# Side-chain swaps in a minibinder against a bacterial nitroreductase domain-containing protein

The target, a bacterial nitroreductase domain-containing protein: MGEIVMKQNGLMELLKTRRTYRRFDQTKKIPDDAVNDIVRAQQYASCGNNRQPLRYIVVRDEKLVDEIFGITRWAASLPPEQGQPKDGEHPVMFVVVLEDNKLKNAITGTDAGLAISNMTLAAWNHGIGSCIIANVKKDALKELLSIGEEYTVNCVVAFGYPTHKSTIVEVGNDEKLSYYLDDNRDYVVPRKKIEDVVKFM

The starting design, an 85-residue minibinder: GSDFDFSDLDEEDVIDIAGFIIDDADVDNMDIEELEAMERELEALIEYFEDNPDGSISPKHREFLIEQLEEKLEKARKLLKKRRQ

Structure prediction before any mutation:
């Protein structure tokens, strides 16, 4: 029997360990089966009134990936020598998330969040990290990829195999929420305690 | 407090506010009132960093923040000019 044995990670472990990653091994390509899982995952997301206003461009060509990287900016609150990916640390794939202007409405941003969350979690199930990037030069991106005026760019999602760690630390209400780098250049992400954001009735 | 008075904040907090705006603010989807508020906030942040050259961050980091804030301010002003015509 040639059945594929699917790797099954505990759902809570995937949710806990899927983080924003901003530095990647630029030499490692993402295999086709992982790319296919990533793009399929958006199809499974809930969508308001089932309108399906989102469109996606998957960019894997090395030259185009480099050009898209050049119009993105990363982690602006950090010193640029620490927060901007250096040569060799760039992502290896982008997914451009578009909104069809004929179909989008007030909840299309929520639709995008649900779809992107599915895609980044599916990527993480393959060990592939991601970063959702709103700070991209959208007019330049549309020109680069010949994207027409019938679409609005929502964001780009960067993908690659991470070369740093990212951990959550719980903090109190009076502590700062901004993420930072530790002595190993690994990300530390403060999160509010459950009791500070959840009320049971 | 005034809308955009950063003098009561630690520099680290102002950096965090600037970083959030640079990374996440989507001026293309803002209405006129939101763009006008964003313009004022961007102007105040740029002024803050220009007026505090001896702060705790490196000159290179300060310049990076100013450049990114100015880029977003230029975009917001272009959108406002276009929509007010």
């Amino acid at each position: 029997m040639g059945e594929i044995v699917m790797k099954q990670n505990g759902l809570m472990e995937l949710l806990k360990t899927r983080r924003t990653y901003r530095r990647f091994d630029q030499t490692k390509k993402i295999p086709d089966d992982a790319v296919n899982d990533i793009v399929r995952a958006q199809q499974y997301a809930s969508c308001g009134n089932n309108r399906q206003p989102l469109r996606y461009i998957v960019v894997r060509d090395e030259k185009l990936v480099d050009e898209i990287f050049g119009i993105t900016r990363w982690a602006a609150s950090l010193p640029p020598e620490q927060g901007q990916p250096k040569d060799g640390e760039h992502p290896v794939m982008f997914v451009v998330v578009l909104e069809d202007n004929k179909l989008k409405n007030a909840i299309t941003g929520t639709d995008a969040g649900l779809a992107i969350s599915n895609m980044t979690l599916a990527a993480w199930n393959h060990g592939i990290g991601s970063c959702i990037i709103a700070n991209v030069k959208k007019d330049a991106l549309k020109e680069l990829l010949s994207i027409g005026e019938e679409y609005t760019v929502n964001c780009v999602v960067a993908f690659g195999y991470p070369t740093h760690k990212s951990t959550i630390v719980e903090v109190g209400n009076d502590e700062k929420l901004s993420y930072y780098l530790d002595d190993n250049r690994d990300y530390v992400v403060p999160r509010k305690k459950i009791e500070d954001v959840v009320k049971f009735m | 407090g005034s809308d955009f008075d950063f003098s009561d904040l630690d520099e680290e907090d102002v950096i965090d506010i600037a970083g959030f705006i640079i990374d996440d603010a989507d001026v293309d989807n803002m209405d006129i009132e939101e763009l006008e508020a964003m313009e004022r906030e961007l102007e105040a942040l740029i002024e803050y960093f220009e007026d505090n050259p001896d702060g705790s961050i490196s000159p290179k980091h300060r310049e990076f923040l100013i450049e990114q804030l100015e880029e977003k301010l230029e975009k917001a002003r272009k959108l406002l000019k276009k929509r007010r015509q």

The site consisted largely of target loops: the stretch from R73 to Q84, a mostly charged patch from N135 to D139, and a segment bearing K176 and S178. In the starting model, binder helix 1 ran from K176 and S178 past S77 to A75 and A76. Binder helix 3 met the target's R73, L78, P79 and P80 and formed salt bridges with K137 and D139, while D26, in a binder loop, paired with the target's K138.

All structures and effects described here came from computer prediction, not from measurement. Each trial applied one or more swaps to the working design, the best sequence up to that point, and was compared with it.

Trial 1. D13H+D16L reduced predicted binding. Both aspartates lay on binder helix 1, where D13 had formed a salt bridge with the target's K176 and D16 a hydrogen bond with S178. Histidine carries no negative charge and the leucine side chain cannot form hydrogen bonds, so this polar end of the interface probably lost its partners. The variant could not be placed reliably on the target, and the starting sequence remained the working design.

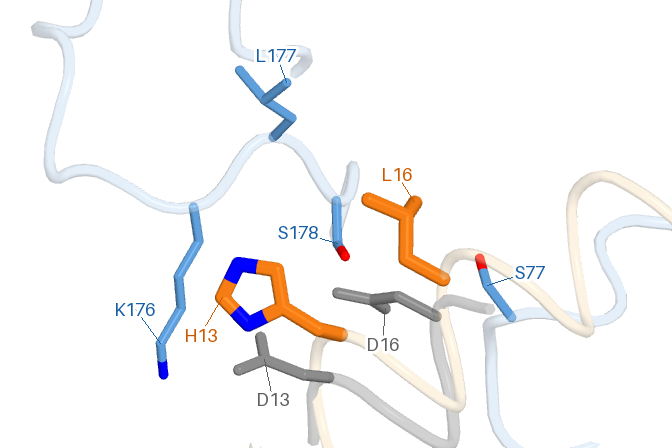
D13H and D16L beside target S77, K176, L177 and S178, with old side chains in gray, new ones in orange and target residues in blue. Throughout, dashed lines are the polar contacts of just the one model drawn; the text goes by what most predictions agree on, which may be fewer bonds.

Trial 2. With I22V+F64M, predicted affinity decreased sharply. I22 on helix 1 had rested against the target's A76 and made a backbone hydrogen bond to N135, while F64 on helix 3 had covered A76, P80 and Q84. Valine is shorter than isoleucine, and methionine replaces a flat ring with a flexible chain. Either could have loosened the fit around A76, but the model settled on no dependable arrangement, and both swaps were dropped.

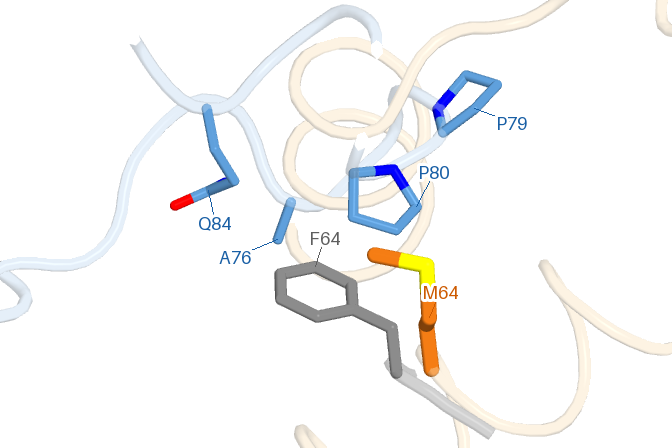
F64M, laid onto the earlier design's pose, with target A76, P79, P80 and Q84.

Trial 3. F64L+Q68S caused a large fall in predicted affinity. These binder residues sat one turn apart on helix 3, F64 against the target's A76, P80 and Q84, and Q68 against R73. Leucine stays hydrophobic but offers less surface than phenylalanine, and serine has little of glutamine's reach. The helix may have been left with too little contact, although the variant's position was too uncertain to show this. It was discarded.

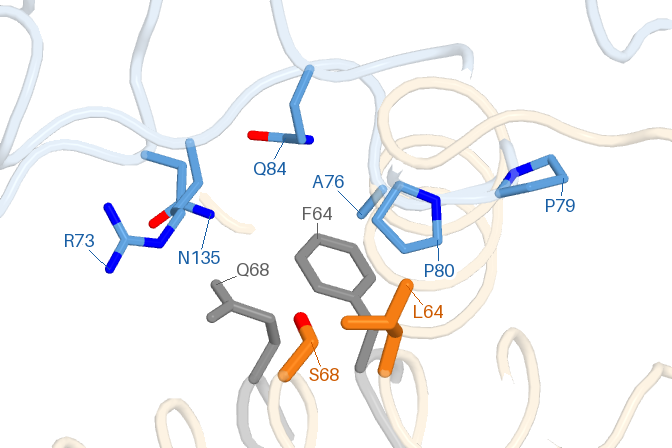
F64L and Q68S, overlaid on the earlier pose, with target R73, A76, P79, P80, Q84 and N135.

Trial 4. Predicted binding was greatly reduced by D26N. This binder loop residue had formed a salt bridge with the target's K138. Asparagine has nearly the shape of aspartate but lacks its charge, which suggested that the ion pair mattered in the starting sequence. No trustworthy complex emerged, and the working design kept D26.

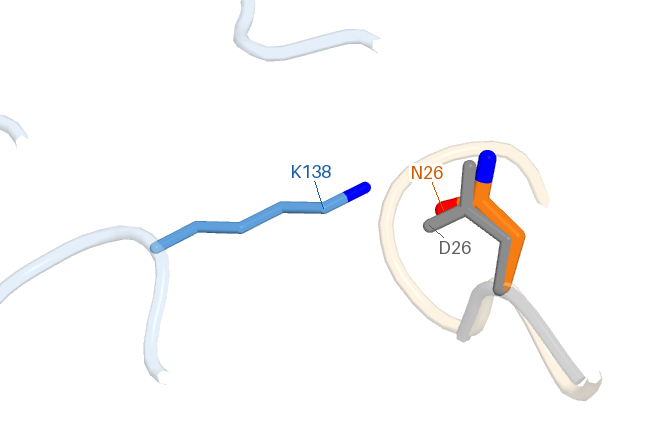
D26N, placed on the earlier pose, with target K138.

Trial 5. For E12K+D16N+L65V, predicted affinity decreased. On helix 1, E12 had lain against the target's K176 and D16 had hydrogen-bonded to S178, while L65 on helix 3 had only grazed A76. A lysine beside K176 would be expected to repel it, and asparagine is generally a weaker hydrogen-bond acceptor than aspartate. With no reliable model of the bound variant, the loss could not be traced to any one swap, and none was retained.

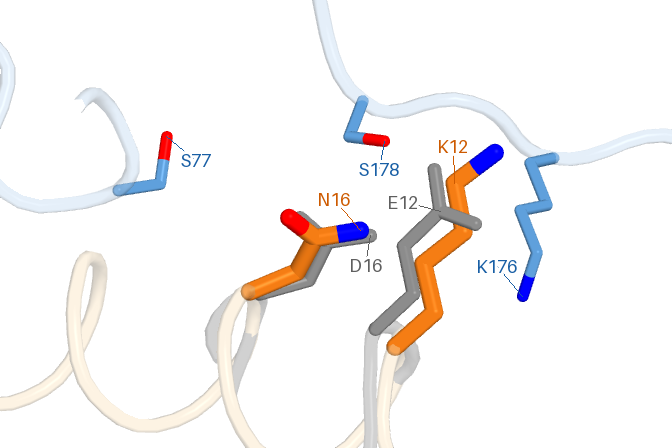
E12K and D16N, superimposed on the earlier pose, with target S77, K176 and S178.

Trial 6. I15L+H61I reduced predicted binding markedly. I15 on helix 1 had touched the target's S77. H61 on helix 3 had nestled against the target's L78, P79 and P80 and hydrogen-bonded to the L78 backbone. Isoleucine can supply neither that bond nor a flat ring, which made H61I a plausible cause, though leucine's different branching at position 15 may also have counted. The variant found no well-defined placement and was set aside.

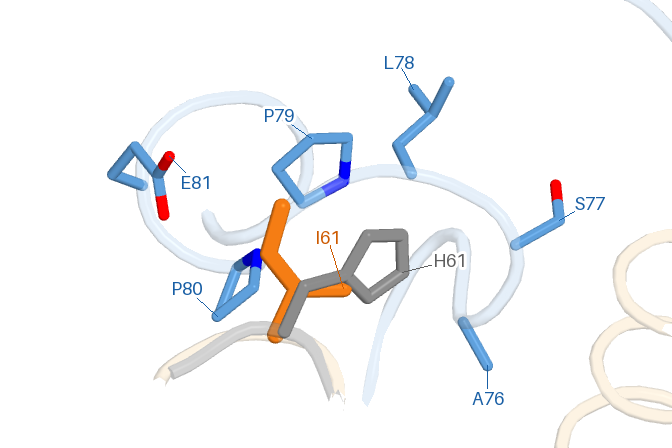
H61I, shown on the earlier pose, with target A76, S77, L78, P79, P80 and E81.

Trial 7. After E12A+D23G+F64M, predicted affinity decreased steeply. The binder's E12 had contacted the target's K176, and F64 had covered A76, P80 and Q84. D23 on helix 1 had sat against A75 and A76, with a hydrogen bond to the A76 backbone. Glycine removes that side chain altogether and tends to destabilize helices. Since all three swaps took away interface features, their shares of the loss were unknown. The binding mode became uncertain, and the working design stood.

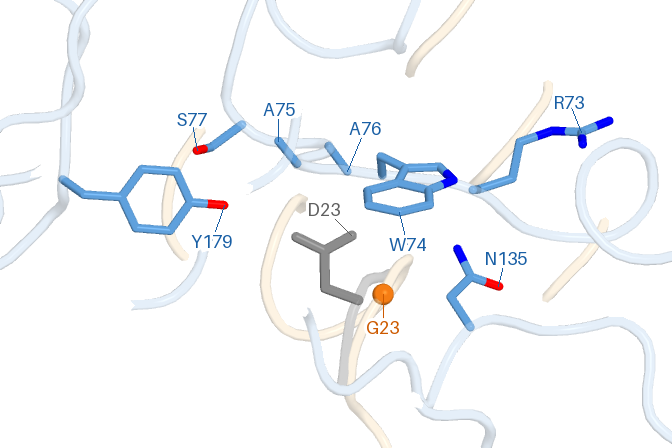
D23G, laid onto the earlier pose, with target R73, W74, A75, A76, S77, N135 and Y179.

Trial 8. F64P greatly reduced predicted binding. It removed the aromatic ring that had faced the target's A76, P80 and Q84, and it put into helix 3 a residue that cannot donate a helical backbone hydrogen bond. The result could therefore have reflected a distorted helix as much as lost contact. No credible complex was obtained, and F64 stayed.

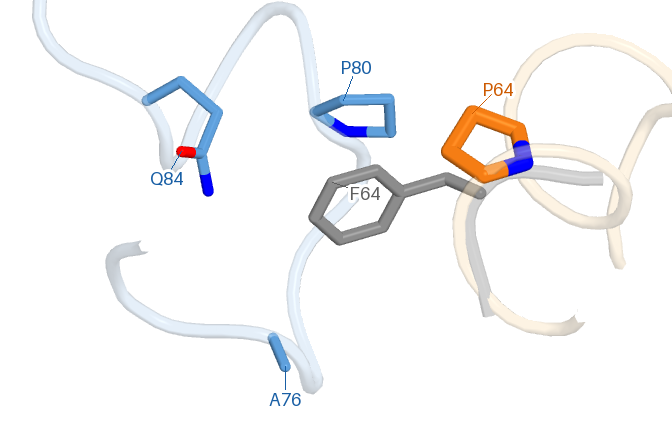
F64P, overlaid on the earlier pose, with target A76, P80 and Q84.

Trial 9. With I15V+R40D, predicted affinity increased. V15 on helix 1 lay against the target's S77 as I15 had, so a smaller side chain with the same branching near the backbone sufficed there. Position 40, on helix 2, had no persistent contact with the target before or after its charge was reversed. The contacts did not explain the gain, and neither swap was tested alone. Both entered the working design.

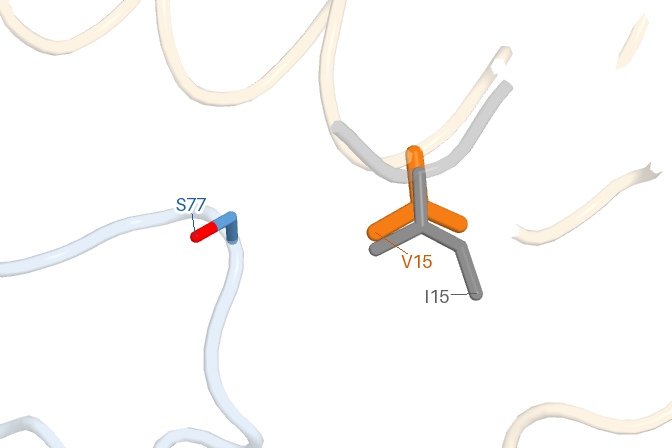
I15V beside target S77.

Trial 10. S56E left predicted binding essentially unchanged. Neither serine nor glutamate at this binder loop position engaged the target steadily, so the added charge presumably faced solvent. The working design kept S56.

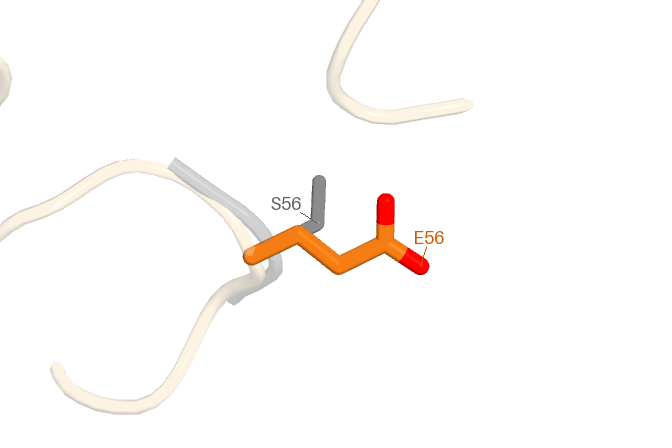
S56E, with no target residue close enough to be drawn.

Trial 11. Predicted binding was improved by A25L+D26N+E41M. In the binder loop, N26 made a hydrogen bond to the target's K138 in place of the salt bridge, and on helix 3, L65 now rested against A76. Neither position 25 in the loop nor position 41 on helix 2 had lasting target contact, before or after. D26N alone had been strongly unfavorable in trial 4, so its effect apparently depended on the surrounding sequence, which now also included V15 and D40. The new hydrophobic residues may have adjusted the binder's own packing. All three swaps were carried forward.

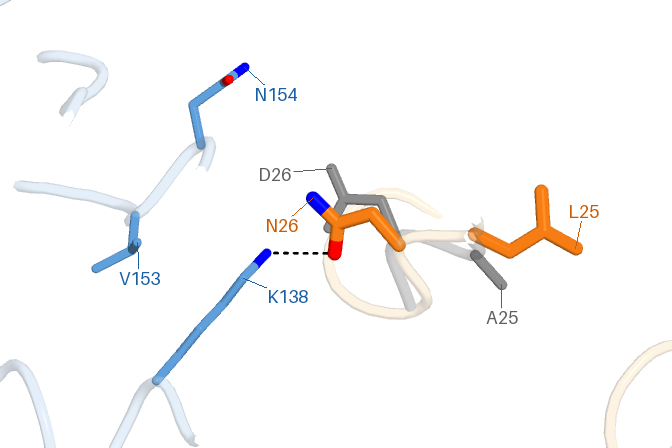
A25L and D26N with target K138, V153 and N154.

Trial 12. N29L increased predicted affinity. In the binder loop, N29 had brushed the target's E99, K104 and T152, and L29 did so just as lightly while also reaching N154. The larger change occurred nearby: the binder's N26 gave up its hydrogen bond to K138, lay against that lysine instead, and hydrogen-bonded to the backbone of the target strand at V153 and N154. A salt bridge from binder D28 to K138 and the backbone bond from I22 to N135 were lost. Leucine probably helped indirectly, by seating the loop where the N26 amide could meet the strand. It joined the working design.

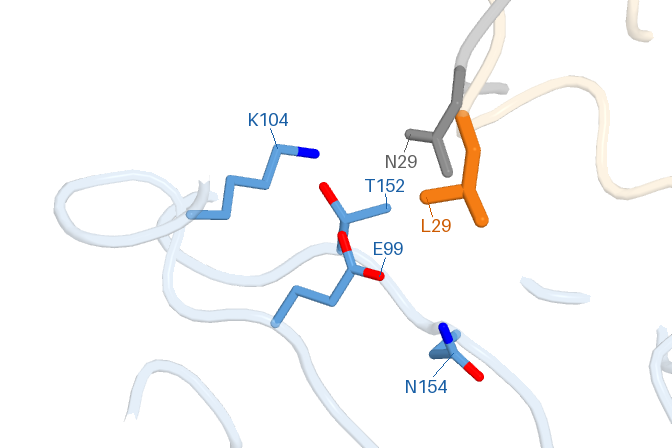
N29L with target E99, K104, T152 and N154.

Trial 13. E12S+F64Y reduced predicted binding. On helix 1, S12 hydrogen-bonded to the target's K176, which E12 had simply lain against, and I22 regained its backbone bond to N135. On helix 3, F64 had by now been touching the target's R73, A76, P80 and Q84, whereas Y64 kept only A76 and P80. The added hydroxyl may have displaced the ring, though the lost negative charge near K176 could also have contributed. Neither swap was kept.

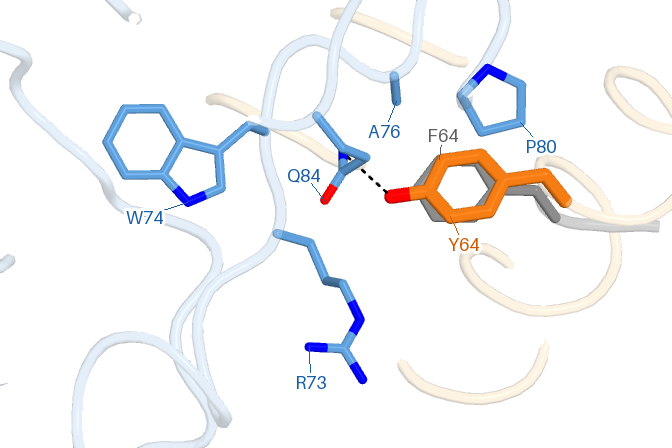
F64Y with target R73, W74, A76, P80 and Q84.

Trial 14. A large decrease in predicted affinity followed G19W+D23I+K78N. On helix 1, G19 had skimmed the target's A76 and S77, leaving probably too little room for tryptophan. Isoleucine could not reproduce the hydrogen bond from D23 to the A76 backbone. On helix 3, the binder's K78 had formed a salt bridge with the target's D139, which neutral asparagine could not maintain. Any of these might have been costly, and the variant, which could not be positioned with confidence, was rejected.

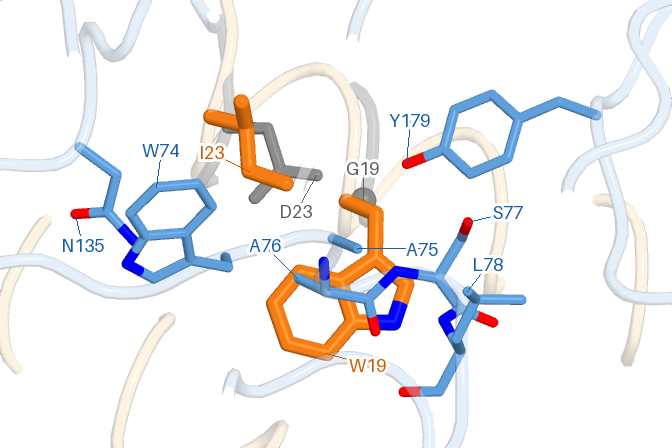
G19W and D23I, placed on the earlier pose, with target W74, A75, A76, S77, L78, N135 and Y179.

Trial 15. With Q68F, predicted binding was strongly reduced. Q68 on helix 3 had lain along the target's R73 and hydrogen-bonded to N135. Phenylalanine kept the R73 contact but could not make the bond, and the neighboring F64 lost touch with R73. New hydrogen bonds from binder I22, D23 and N26 to the target's N135, A75 and K138, respectively, did not compensate. The position seemed to need a slender polar side chain, and Q68 was retained.

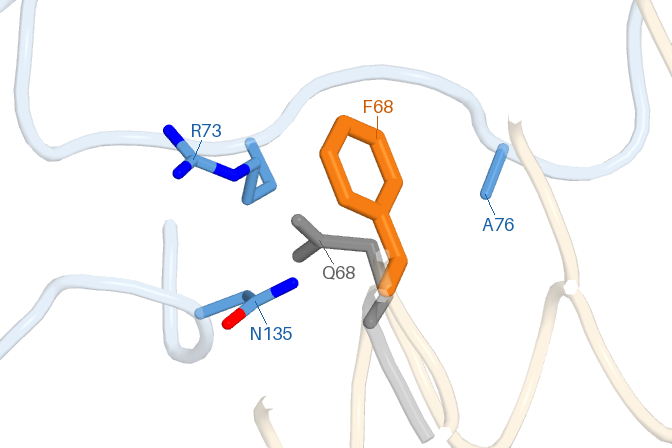
Q68F with target R73, A76 and N135.

The best design overall came from trial 12 and carried I15V+A25L+D26N+N29L+R40D+E41M. Its interface was modelled with confidence, and its predicted binding was greatly improved over the start.

The final sequence: GSDFDFSDLDEEDVVDIAGFIIDDLNVDLMDIEELEAMEDMLEALIEYFEDNPDGSISPKHREFLIEQLEEKLEKARKLLKKRRQ

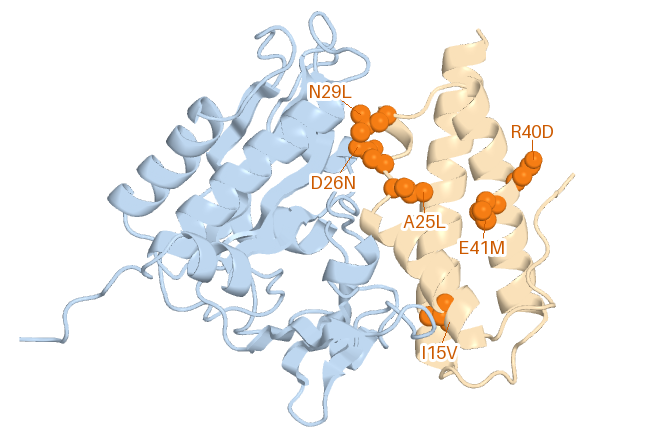
The final complex, with the target in pale blue, the binder in pale orange and side chains that differ from the start as orange spheres.

The predictions favored a binder that enclosed the target's A75 to P80 loop between helices 1 and 3. That called for phenylalanine at binder position 64, hydrophobic I22 and L65 against A76, compact V15 against S77, and H61 and D23 to hydrogen-bond with the loop's backbone. Slender, polar Q68 spanned the target's R73 and N135. Complementary charges lined the edges, with binder E12 and D13 at K176, E71 at K137, and K75 and K78 at D139, while D16 bonded to S178. In the binder loop, neutral N26 was favored only in the later sequence, and with L29 it reached the target backbone at V153 and N154.

The predictions most clearly disfavored proline at position 64, an aromatic ring at 68, and removal of the D26 charge on its own. Evidence from combined swaps also argued against any other tested replacement for F64, bulk at G19, and loss of the polar groups at positions 12, 13, 16, 23 and 61.